# Substitutions in an antibody Fv against a NIPSNAP domain

The surface this antibody covers, on a NIPSNAP domain-containing protein from Alphaproteobacteria, consists mainly of a loop, the helix that follows it, and a second loop from later in the chain. It mixes methionines and other nonpolar side chains with charges of both signs.

Target sequence: MIYNIRTYNCVPRMLNKYLEIFENYAMPVNNKHGFKLIGYFISDIGPQNQIVHIWEYKDLNEFNAMKKKRAADPAWSDFRDRTAGMVADQEDKIMTGTSFSPLK

Starting Fv: VH: QVQLVQSGAEVKKPGSSVKVSCKASGGIFKDFFYHWVRQAPGQGLEWMGEIFPLIGYIDYNQRFKGRVTITADESTSTAYMELSSLRSEDTAVYYCARPATPDSNVDLHIWGQGTLVTVSS VL: DIVMTQTPLSLSVTPGQPASISCRSSQSVVGYNGDNDLHWYLQKPGQSPQLLIYEASNRASGVPDRFSGSGSGTDFTLKISRVEAEDVGVYYCMQDSTLLPTFGQGTKLEIK

Computed backbone of the complex, before any changes:
């Protein structure tokens, strides 16, 4: 398995709006296309307005194919339009688990 | 000195439009949310929508079904609310409001004086 | 839409006596970060609303300590320990836990 670890820094005051739009507009699309959410976290201590969310895939071929299918879905474009400008910067990582990790 | 100064009272006919202005002073205009809230005579408060000029974010109460347009002009530090297809039940005092600090968005500490809009035939 | 219900709708209070206003939401107003997104406003006669309490229990700057807020989830209370003549007006609760902020119907406070 591989894990896509995404770190988003929202523009101040946009975090709660982004989360509500994600829950109502992004999660239905992700569920439709079979994306597997591992965890969706907000910063309590540390960088304010930060989201870390983690998704599981079989391999890079599945990751790329699933993203391509989702990108063609008009509902995904609607989600992106609703959240335009809310994320100031983001970082994406593709990682693998160690032998002692519960997720590997 | 943080102030929100609104345009004067207006009398309108049904089916017309009204555009209320809200000139802000104090702080950097685009760093704040600006909200519009109305109050019909003898009634409570109703949220109409908001604008965050820094990123161009705008949201509306769907109850108005696209009759409301909220805009902002950075060069004059002024937010606007336009309500179209006016009905008699749109007779109300219209307020603009903003948070005290850039870090807040809905704890509305600063209010304009209100603008009475009367819709009569 | 989250419906905010205030009780009572009017109060008549002798100066120096306590007052209590209840606000109940049709669903939880707890935001994603666990905060109670519930605020209290006072509208004095002929004036714009003014913020009293934010996030259920925090007094806004300049608000006397005789005003206090409490509650969580769906049930909230505003208390005035000793009502003064300047406290006359209409009190509103408001939630902003969703993209559509909503107000309670108001509670009119009068001096007996």
């Amino acid at each position: 398995m591989i894990y896509n670890i995404r770190t988003y820094n929202c523009v101040p005051r946009m975090l709660n709006k982004y989360l509500e739009i994600f829950e109502n507009y992004a999660m239905p699309v992700n569920n439709k296309h079979g994306f597997k959410l591992i965890g969706y976290f907000i910063s309590d201590i540390g960088p304010q307005n930060q989201i870390v969310h983690i998704w599981e895939y079989k391999d890079l071929n599945e990751f790329n194919a699933m993203k391509k299918k989702r990108a063609a879905d008009p509902a995904w474009s609607d989600f992106r339009d609703r959240t335009a400008g809310m994320v100031a910067d983001q970082e994406d990582k593709i990682m693998t688990g160690t032998s002692f990790s519960p997720l590997k | 000195q943080v102030q929100l100064v609104q345009s004067g009272a207006e009398v309108k006919k049904p089916g017309s439009s009204v555009k209320v202005s809200c000139k802000a002073s104090g702080g950097i205009f685009k760093d704040f949310f600006y909200h519009w809230v109305r109050q019909a005579p003898g009634q409570g408060l109703e949220w109409m929508g908001e604008i965050f000029p820094l990123i161009g974010y705008i949201d509306y109460n769907q109850r108005f079904k696209g009759r409301v347009t909220i805009t902002a002009d950075e060069s004059t530090s002024t937010a606007y609310m336009e309500l179209s297809s006016l009905r008699s039940e749109d007779t109300a005092v219209y307020y603009c409001a903003r948070p005290a600090t850039p870090d807040s968005n809905v704890d509305l500490h600063i209010w304009g004086q209100g603008t009475l809009v009367t819709v009569s035939s | 839409d989250i419906v905010m219900t205030q009780t009572p709708l009017s109060l008549s209070v002798t100066p120096g006596q306590p007052a209590s206003i209840s606000c109940r939401s049709s669903q939880s107003v707890v935001g994603y970060n666990g905060d109670n997104d519930l605020h209290w406003y006072l509208q004095k006669p002929g004036q714009s609303p003014q913020l009293l309490i934010y996030e259920a229990s925090n007094r806004a700057s300049g608000v006397p300590d005789r005003f206090s807020g409490s509650g969580s989830g769906t049930d909230f209370t505003l208390k005035i320990s000793r009502v003064e003549a300047e406290d006359v007006g209409v009190y509103y609760c408001m939630q902003d836990s969703t993209l559509l902020p909503t107000f309670g119907q108001g509670t009119k406070l009068e001096i007996k």

Numbering runs sequentially along each chain, without an antibody numbering scheme, and binder residues are marked heavy or light. All structures and binding outcomes here are computer predictions from a model's assessment of the interface, not measurements.

In the starting design, heavy F33 of CDR-H1 lies against target R13, M14 and K17. In CDR-H2, heavy E50 forms a salt bridge with target K17, while heavy F52, I55 and Y57 gather around target M14 and its neighbours. Heavy P102 of CDR-H3 makes a backbone hydrogen bond to target R13. Further along the helix, light Y32 rests on target L19 and E20 and hydrogen-bonds to E23. Light L99 sits against target K17, E20 and I21, with a backbone hydrogen bond to E20. This design is the first running best.

## Candidate 1: heavy F52→I

Heavy F52→I, in CDR-H2, is predicted to diminish binding sharply. The phenylalanine lies against target R13 and M14, whereas the isoleucine variant cannot be placed on the target with confidence. A branched side chain may be a poor stand-in for the broad ring, but there are no reliable new contacts to confirm this.

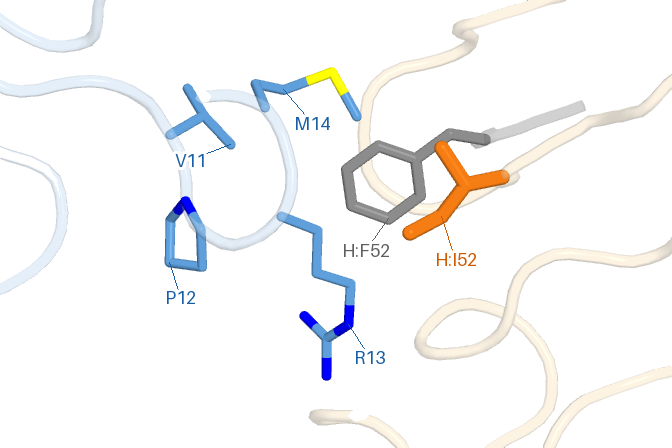
Heavy F52→I near target V11, P12, R13 and M14, with the old side chain gray, the new one orange and target residues blue. The close-ups each come from a single predicted structure, whose polar contacts are dashed; the text goes by what most predictions agree on, which may be fewer bonds.

## Candidate 2: heavy N105→S

Heavy N105→S, in CDR-H3, leaves predicted binding about the same. Asparagine only grazes target R13 and K17, and the shorter serine grazes R13 alone. Exchanging small polar side chains probably costs little where contact is so faint. The starting design remains the running best.

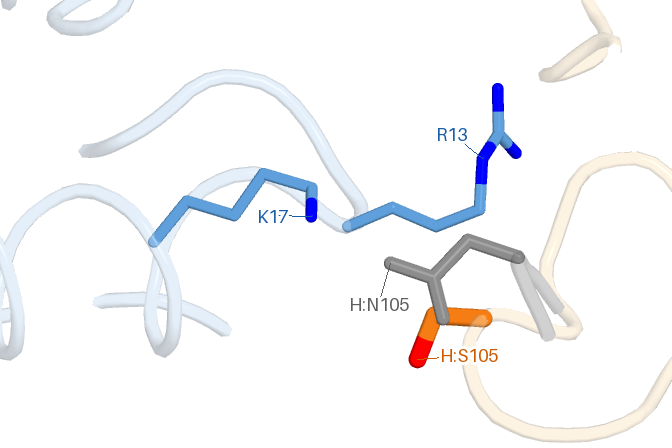
Heavy N105→S beside target R13 and K17.

## Candidate 3: light P101→Y

With light P101→Y, in CDR-L3, predicted binding is essentially unchanged. Proline has no consistent contact with the target. Tyrosine reaches target K17 with a hydrogen bond, and light Y32 gains one to target E20. Added hydrogen bonds need not pay, perhaps because polar groups must give up water to form them. The substitution is not kept.

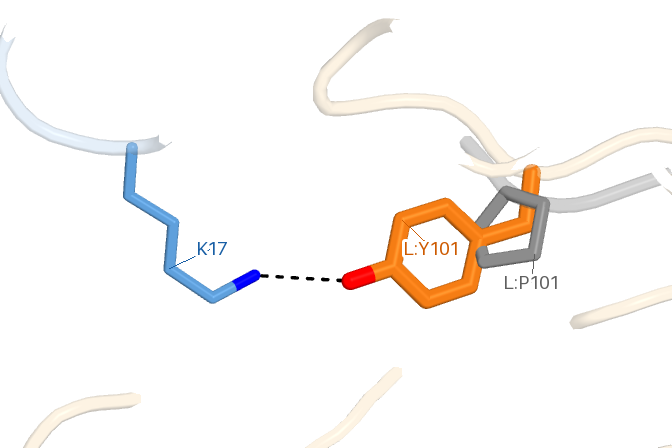
Light P101→Y with target K17.

## Candidate 4: heavy P99→N

Heavy P99→N, in CDR-H3, is predicted to boost binding. Proline makes no lasting target contact and asparagine merely brushes target R13, so the telling changes lie elsewhere in the loop. Heavy P102 loses its backbone hydrogen bond to target R13, and heavy D107 gains a salt bridge with that arginine.

Proline restricts the backbone, and replacing it plausibly lets the loop bring its aspartate to the target's positive charge. This candidate becomes the running best, and heavy N99 is carried forward.

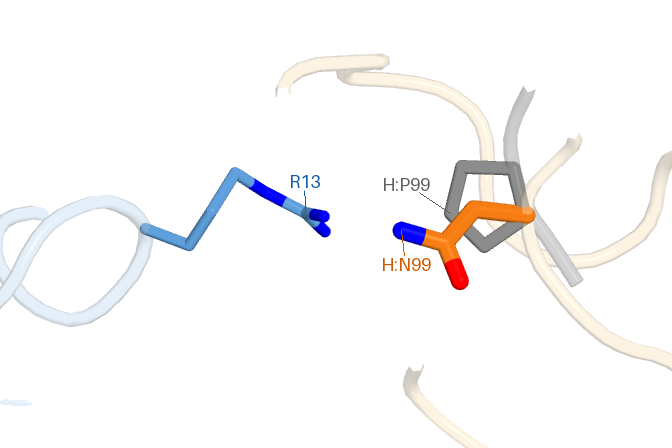
Heavy P99→N near target R13.

## Candidate 5: light Y32→F

Light Y32→F, in CDR-L1, makes no appreciable difference to predicted binding. In the running best, tyrosine lies along target N16, L19 and E20 and hydrogen-bonds to E23. Phenylalanine keeps the packing but lacks the hydroxyl for that bond, which suggests the bond contributes little. Tyrosine stays.

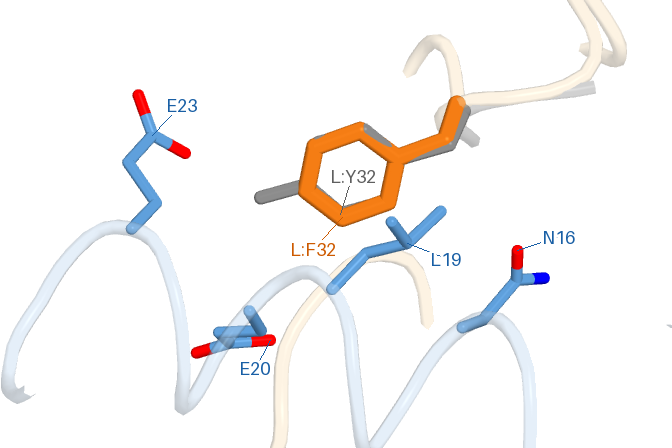
Light Y32→F beside target N16, L19, E20 and E23.

## Candidate 6: light T98→N

After light T98→N, in CDR-L3, predicted binding holds about level. Threonine and asparagine both just skim target E20. One neutral polar side chain replaces another at the fringe of the interface, apparently with little to gain or lose, and the running best stands.

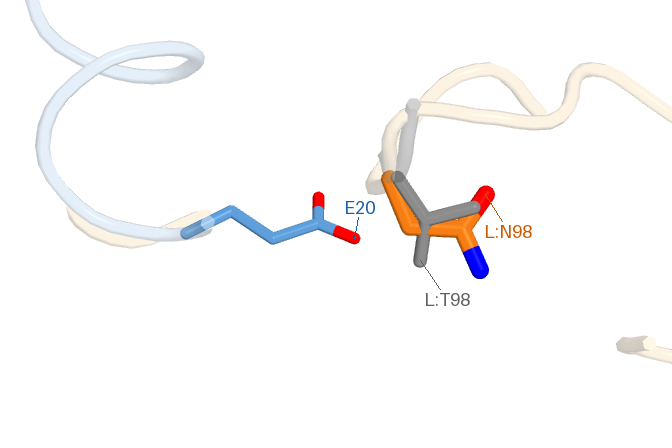
Light T98→N next to target E20.

## Candidate 7: heavy E50→Y

Heavy E50→Y, in CDR-H2, is predicted to diminish binding greatly. Glutamate forms a salt bridge with target K17. Tyrosine still hydrogen-bonds to the lysine and leans against it, but carries no negative charge. The likely cost is a positive charge left without its partner, and the ring's bulk may add to it. Glutamate is retained.

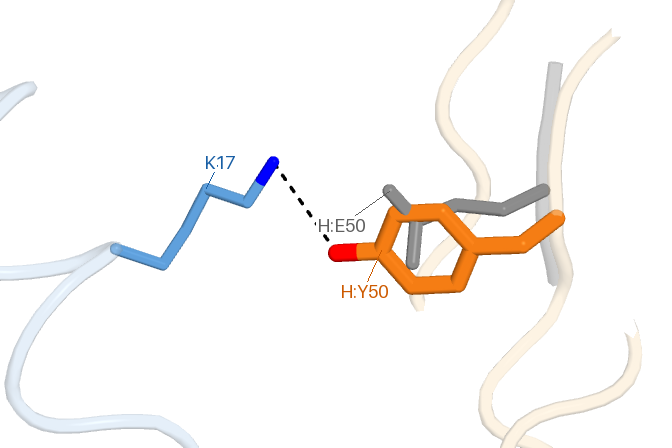
Heavy E50→Y with target K17.

## Candidate 8: heavy F52→I

Heavy F52→I, now made alongside heavy N99, is predicted to diminish binding. In this background phenylalanine rests on target M14, and isoleucine contacts both M14 and K17. Touching more residues does not ensure a better fit: a flat aromatic face probably suits the methionine's polarizable side chain better than a branched aliphatic group does. The running best keeps its ring.

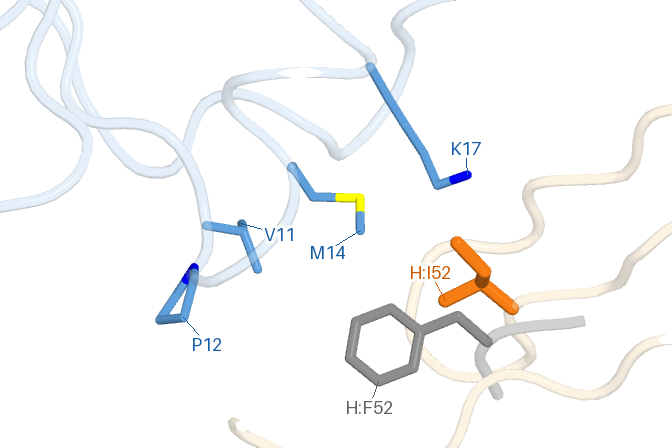
Heavy F52→I among target V11, P12, M14 and K17.

## Candidate 9: light Y32→I

Light Y32→I is predicted to leave binding much as it is. Isoleucine preserves the tyrosine's packing against target N16 and L19, but gives up the contact with E20 and the hydrogen bond to E23. Some nonpolar cover on this part of the helix seems sufficient, with or without a ring. The substitution is not adopted.

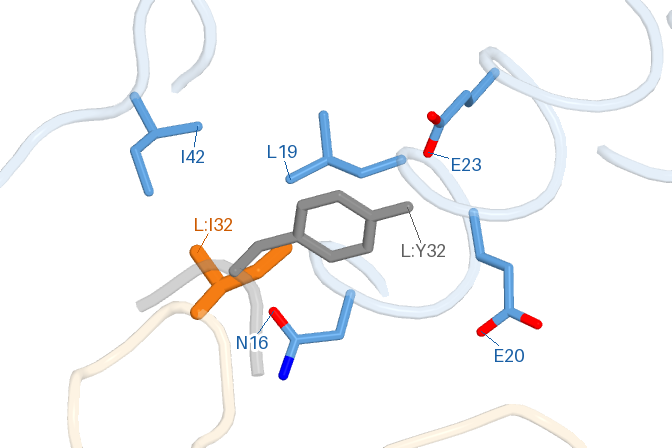
Light Y32→I with target N16, L19, E20, E23 and I42.

## Candidate 10: light S97→T

For light S97→T, in CDR-L3, the predicted effect on binding is negligible. Serine makes only glancing contact with target E20, as does threonine. The added methyl group appears to find nothing useful to cover, and serine stays.

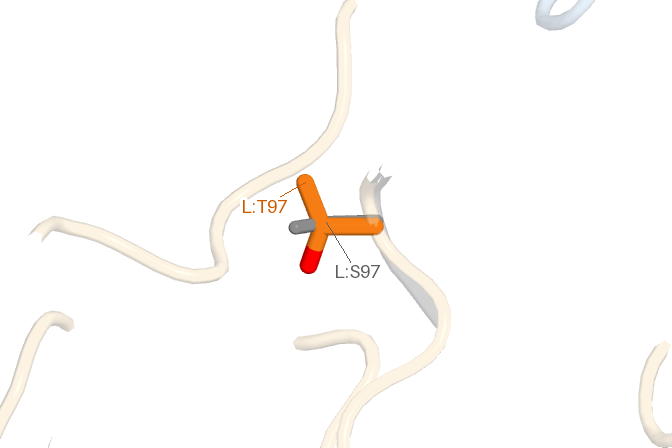
Light S97→T, with no target residue close enough to be drawn.

## Candidate 11: heavy E50→D

Heavy E50→D is predicted to diminish binding. Both acids form a salt bridge with target K17, so the contacts alone do not explain the loss. Aspartate is shorter by a methylene group and may reach the lysine with poorer geometry. The penalty is smaller than for tyrosine, consistent with both charge and reach mattering. Glutamate remains.

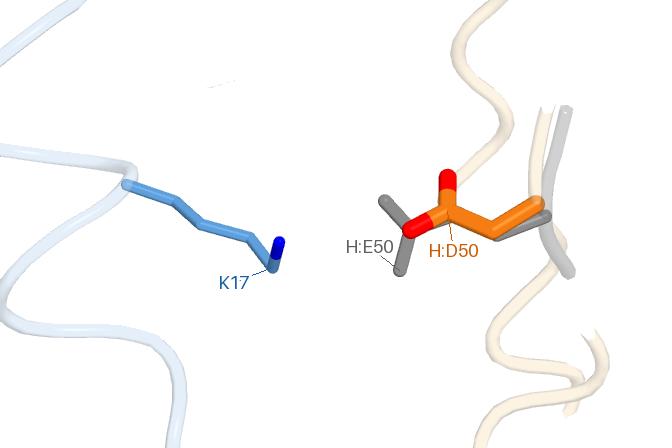
Heavy E50→D beside target K17.

## Candidate 12: heavy F52→Y

Heavy F52→Y keeps predicted binding roughly steady. Tyrosine lies against target M14 just as phenylalanine does. Set beside the losses with isoleucine, this suggests that the aromatic ring is the useful feature and the hydroxyl is simply tolerated. The running best is unchanged.

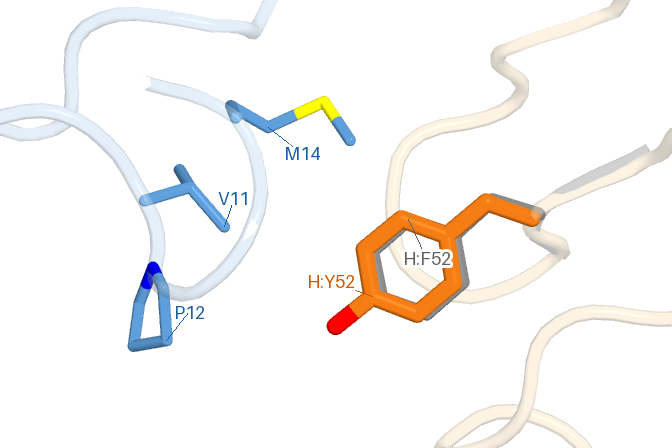
Heavy F52→Y near target V11, P12 and M14.

## Candidate 13: light L99→P

Light L99→P, in CDR-L3, is predicted to diminish binding severely. Leucine nestles against target K17, E20 and I21 and makes a backbone hydrogen bond to E20. The proline variant has no dependable modelled placement, so any explanation is tentative. Proline lacks a backbone NH, constrains the loop and has less reach than leucine, and any of these could disrupt the fit. It is not kept.

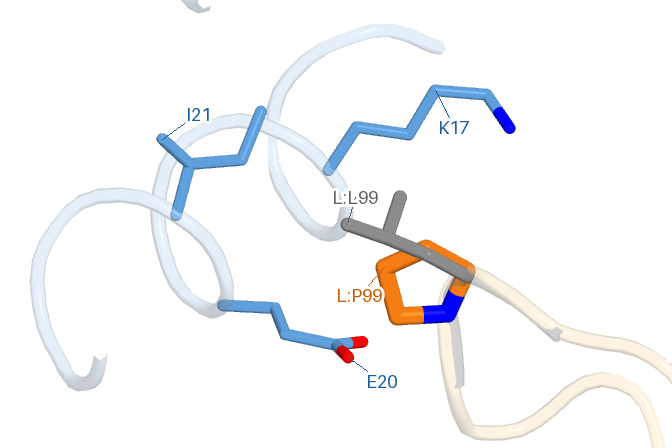
Light L99→P, with the variant laid onto the earlier design's pose, beside target K17, E20 and I21.

## Candidate 14: heavy F33→I

Heavy F33→I, in CDR-H1, is predicted to boost binding. Phenylalanine contacts target R13 and M14 in the running best, while isoleucine contacts only R13. Elsewhere, heavy F52 gains packing against target V11, and light L99 loses its contact with target I21.

The smaller side chain may let the neighbouring ring settle more comfortably on the target loop, although this mixture of gains and losses does not establish a cause. This candidate becomes the running best, carrying heavy I33 and N99 forward.

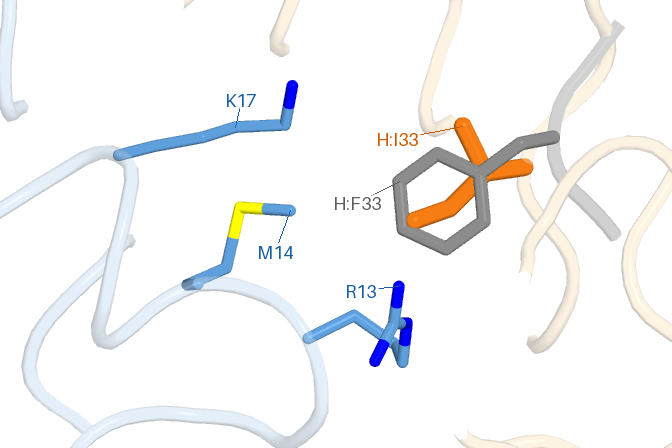
Heavy F33→I with target R13, M14 and K17.

## Candidate 15: light L99→F

With light L99→F, binding is predicted to diminish steeply. Leucine now lies against target K17 and E20. Phenylalanine keeps both the packing and the backbone hydrogen bond at target E20, but exchanges K17 for I21. That bond is evidently not enough. Taken with the proline result, this suggests that leucine's size and shape matter beside the lysine. Leucine stays.

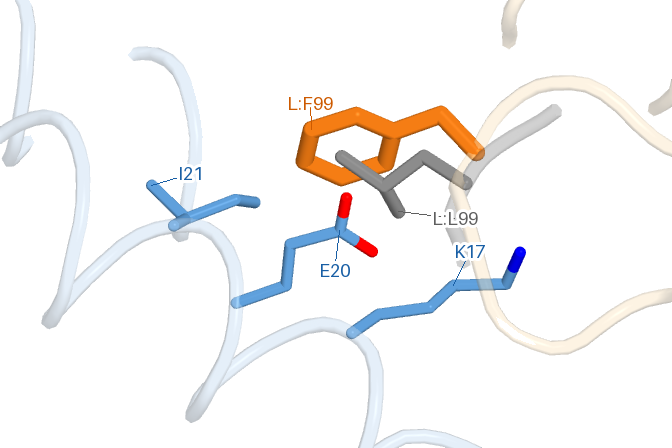
Light L99→F against target K17, E20 and I21.

## Candidate 16: light T98→R

Light T98→R brings no clear change in predicted binding. Where threonine hardly meets target E20, the longer arginine lies against it, though without a salt bridge. Light Y32 also gains packing against target E23, and light N33 gains a backbone hydrogen bond to target N16. Why these additions yield nothing is unclear; the cost of ordering a flexible arginine may offset them. The substitution is set aside.

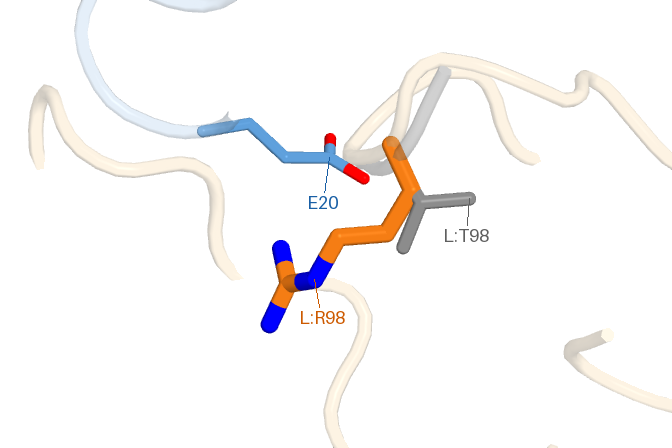
Light T98→R alongside target E20.

## Candidate 17: light T98→V

Light T98→V is predicted to be about neutral for binding. Valine has nearly the shape of threonine, with a methyl in place of the hydroxyl, and makes the same faint contact with target E20. The hydroxyl therefore seems dispensable. The running best stands.

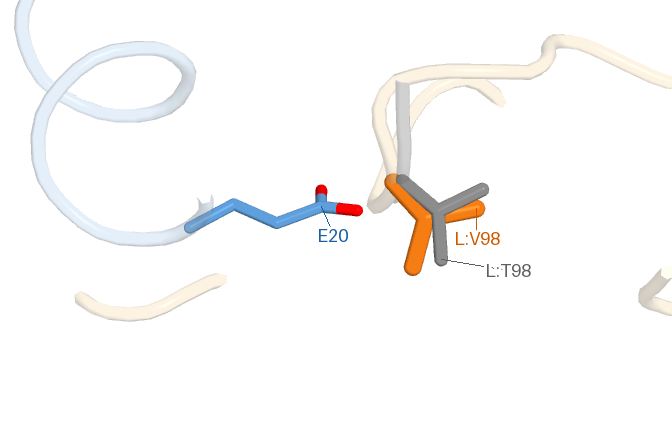
Light T98→V near target E20.

## The design with heavy P99→N and heavy F33→I

Candidate 14 is the best design overall. Its two substitutions together are predicted to boost binding greatly over the start, and its interface is modelled with confidence.

Final Fv: VH: QVQLVQSGAEVKKPGSSVKVSCKASGGIFKDFIYHWVRQAPGQGLEWMGEIFPLIGYIDYNQRFKGRVTITADESTSTAYMELSSLRSEDTAVYYCARNATPDSNVDLHIWGQGTLVTVSS VL: DIVMTQTPLSLSVTPGQPASISCRSSQSVVGYNGDNDLHWYLQKPGQSPQLLIYEASNRASGVPDRFSGSGSGTDFTLKISRVEAEDVGVYYCMQDSTLLPTFGQGTKLEIK

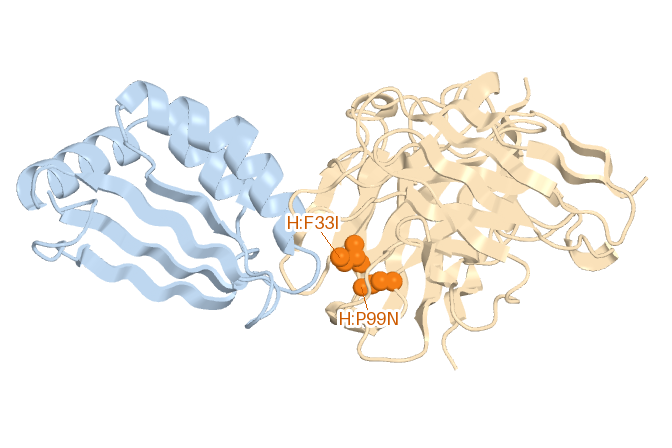
The whole final complex, with the target pale blue, the binder pale orange and the side chains from heavy F33→I and P99→N as orange spheres.

## What this target wants from a binder

The predictions favor acidic partners for the two basic residues at this site. Target K17 pairs with heavy E50, where glutamate does better than aspartate and far better than tyrosine. Target R13 pairs with heavy D107 and has a backbone hydrogen bond with heavy S104. Near this arginine, asparagine is preferred to proline at heavy 99, and isoleucine to phenylalanine at heavy 33.

For the nonpolar patch, they favor an aromatic ring at heavy 52, either phenylalanine or tyrosine, against target M14. Heavy I55 covers target M14, G85 and M86, and heavy Y57 covers target K17 and M86, although no substitution tests either position. On the helix, they favor leucine at light 99, lying against target K17 and E20 with a backbone hydrogen bond to the latter.

Other positions are more permissive. Light 32 accepts tyrosine, phenylalanine or isoleucine, and the substitutions tried at light 97, 98 and 101 and heavy 105 change little, even when they add contacts. What the predictions advise against is shortening or neutralizing heavy E50, trading the ring at heavy 52 for isoleucine, and replacing light L99 with proline or a bulky phenylalanine.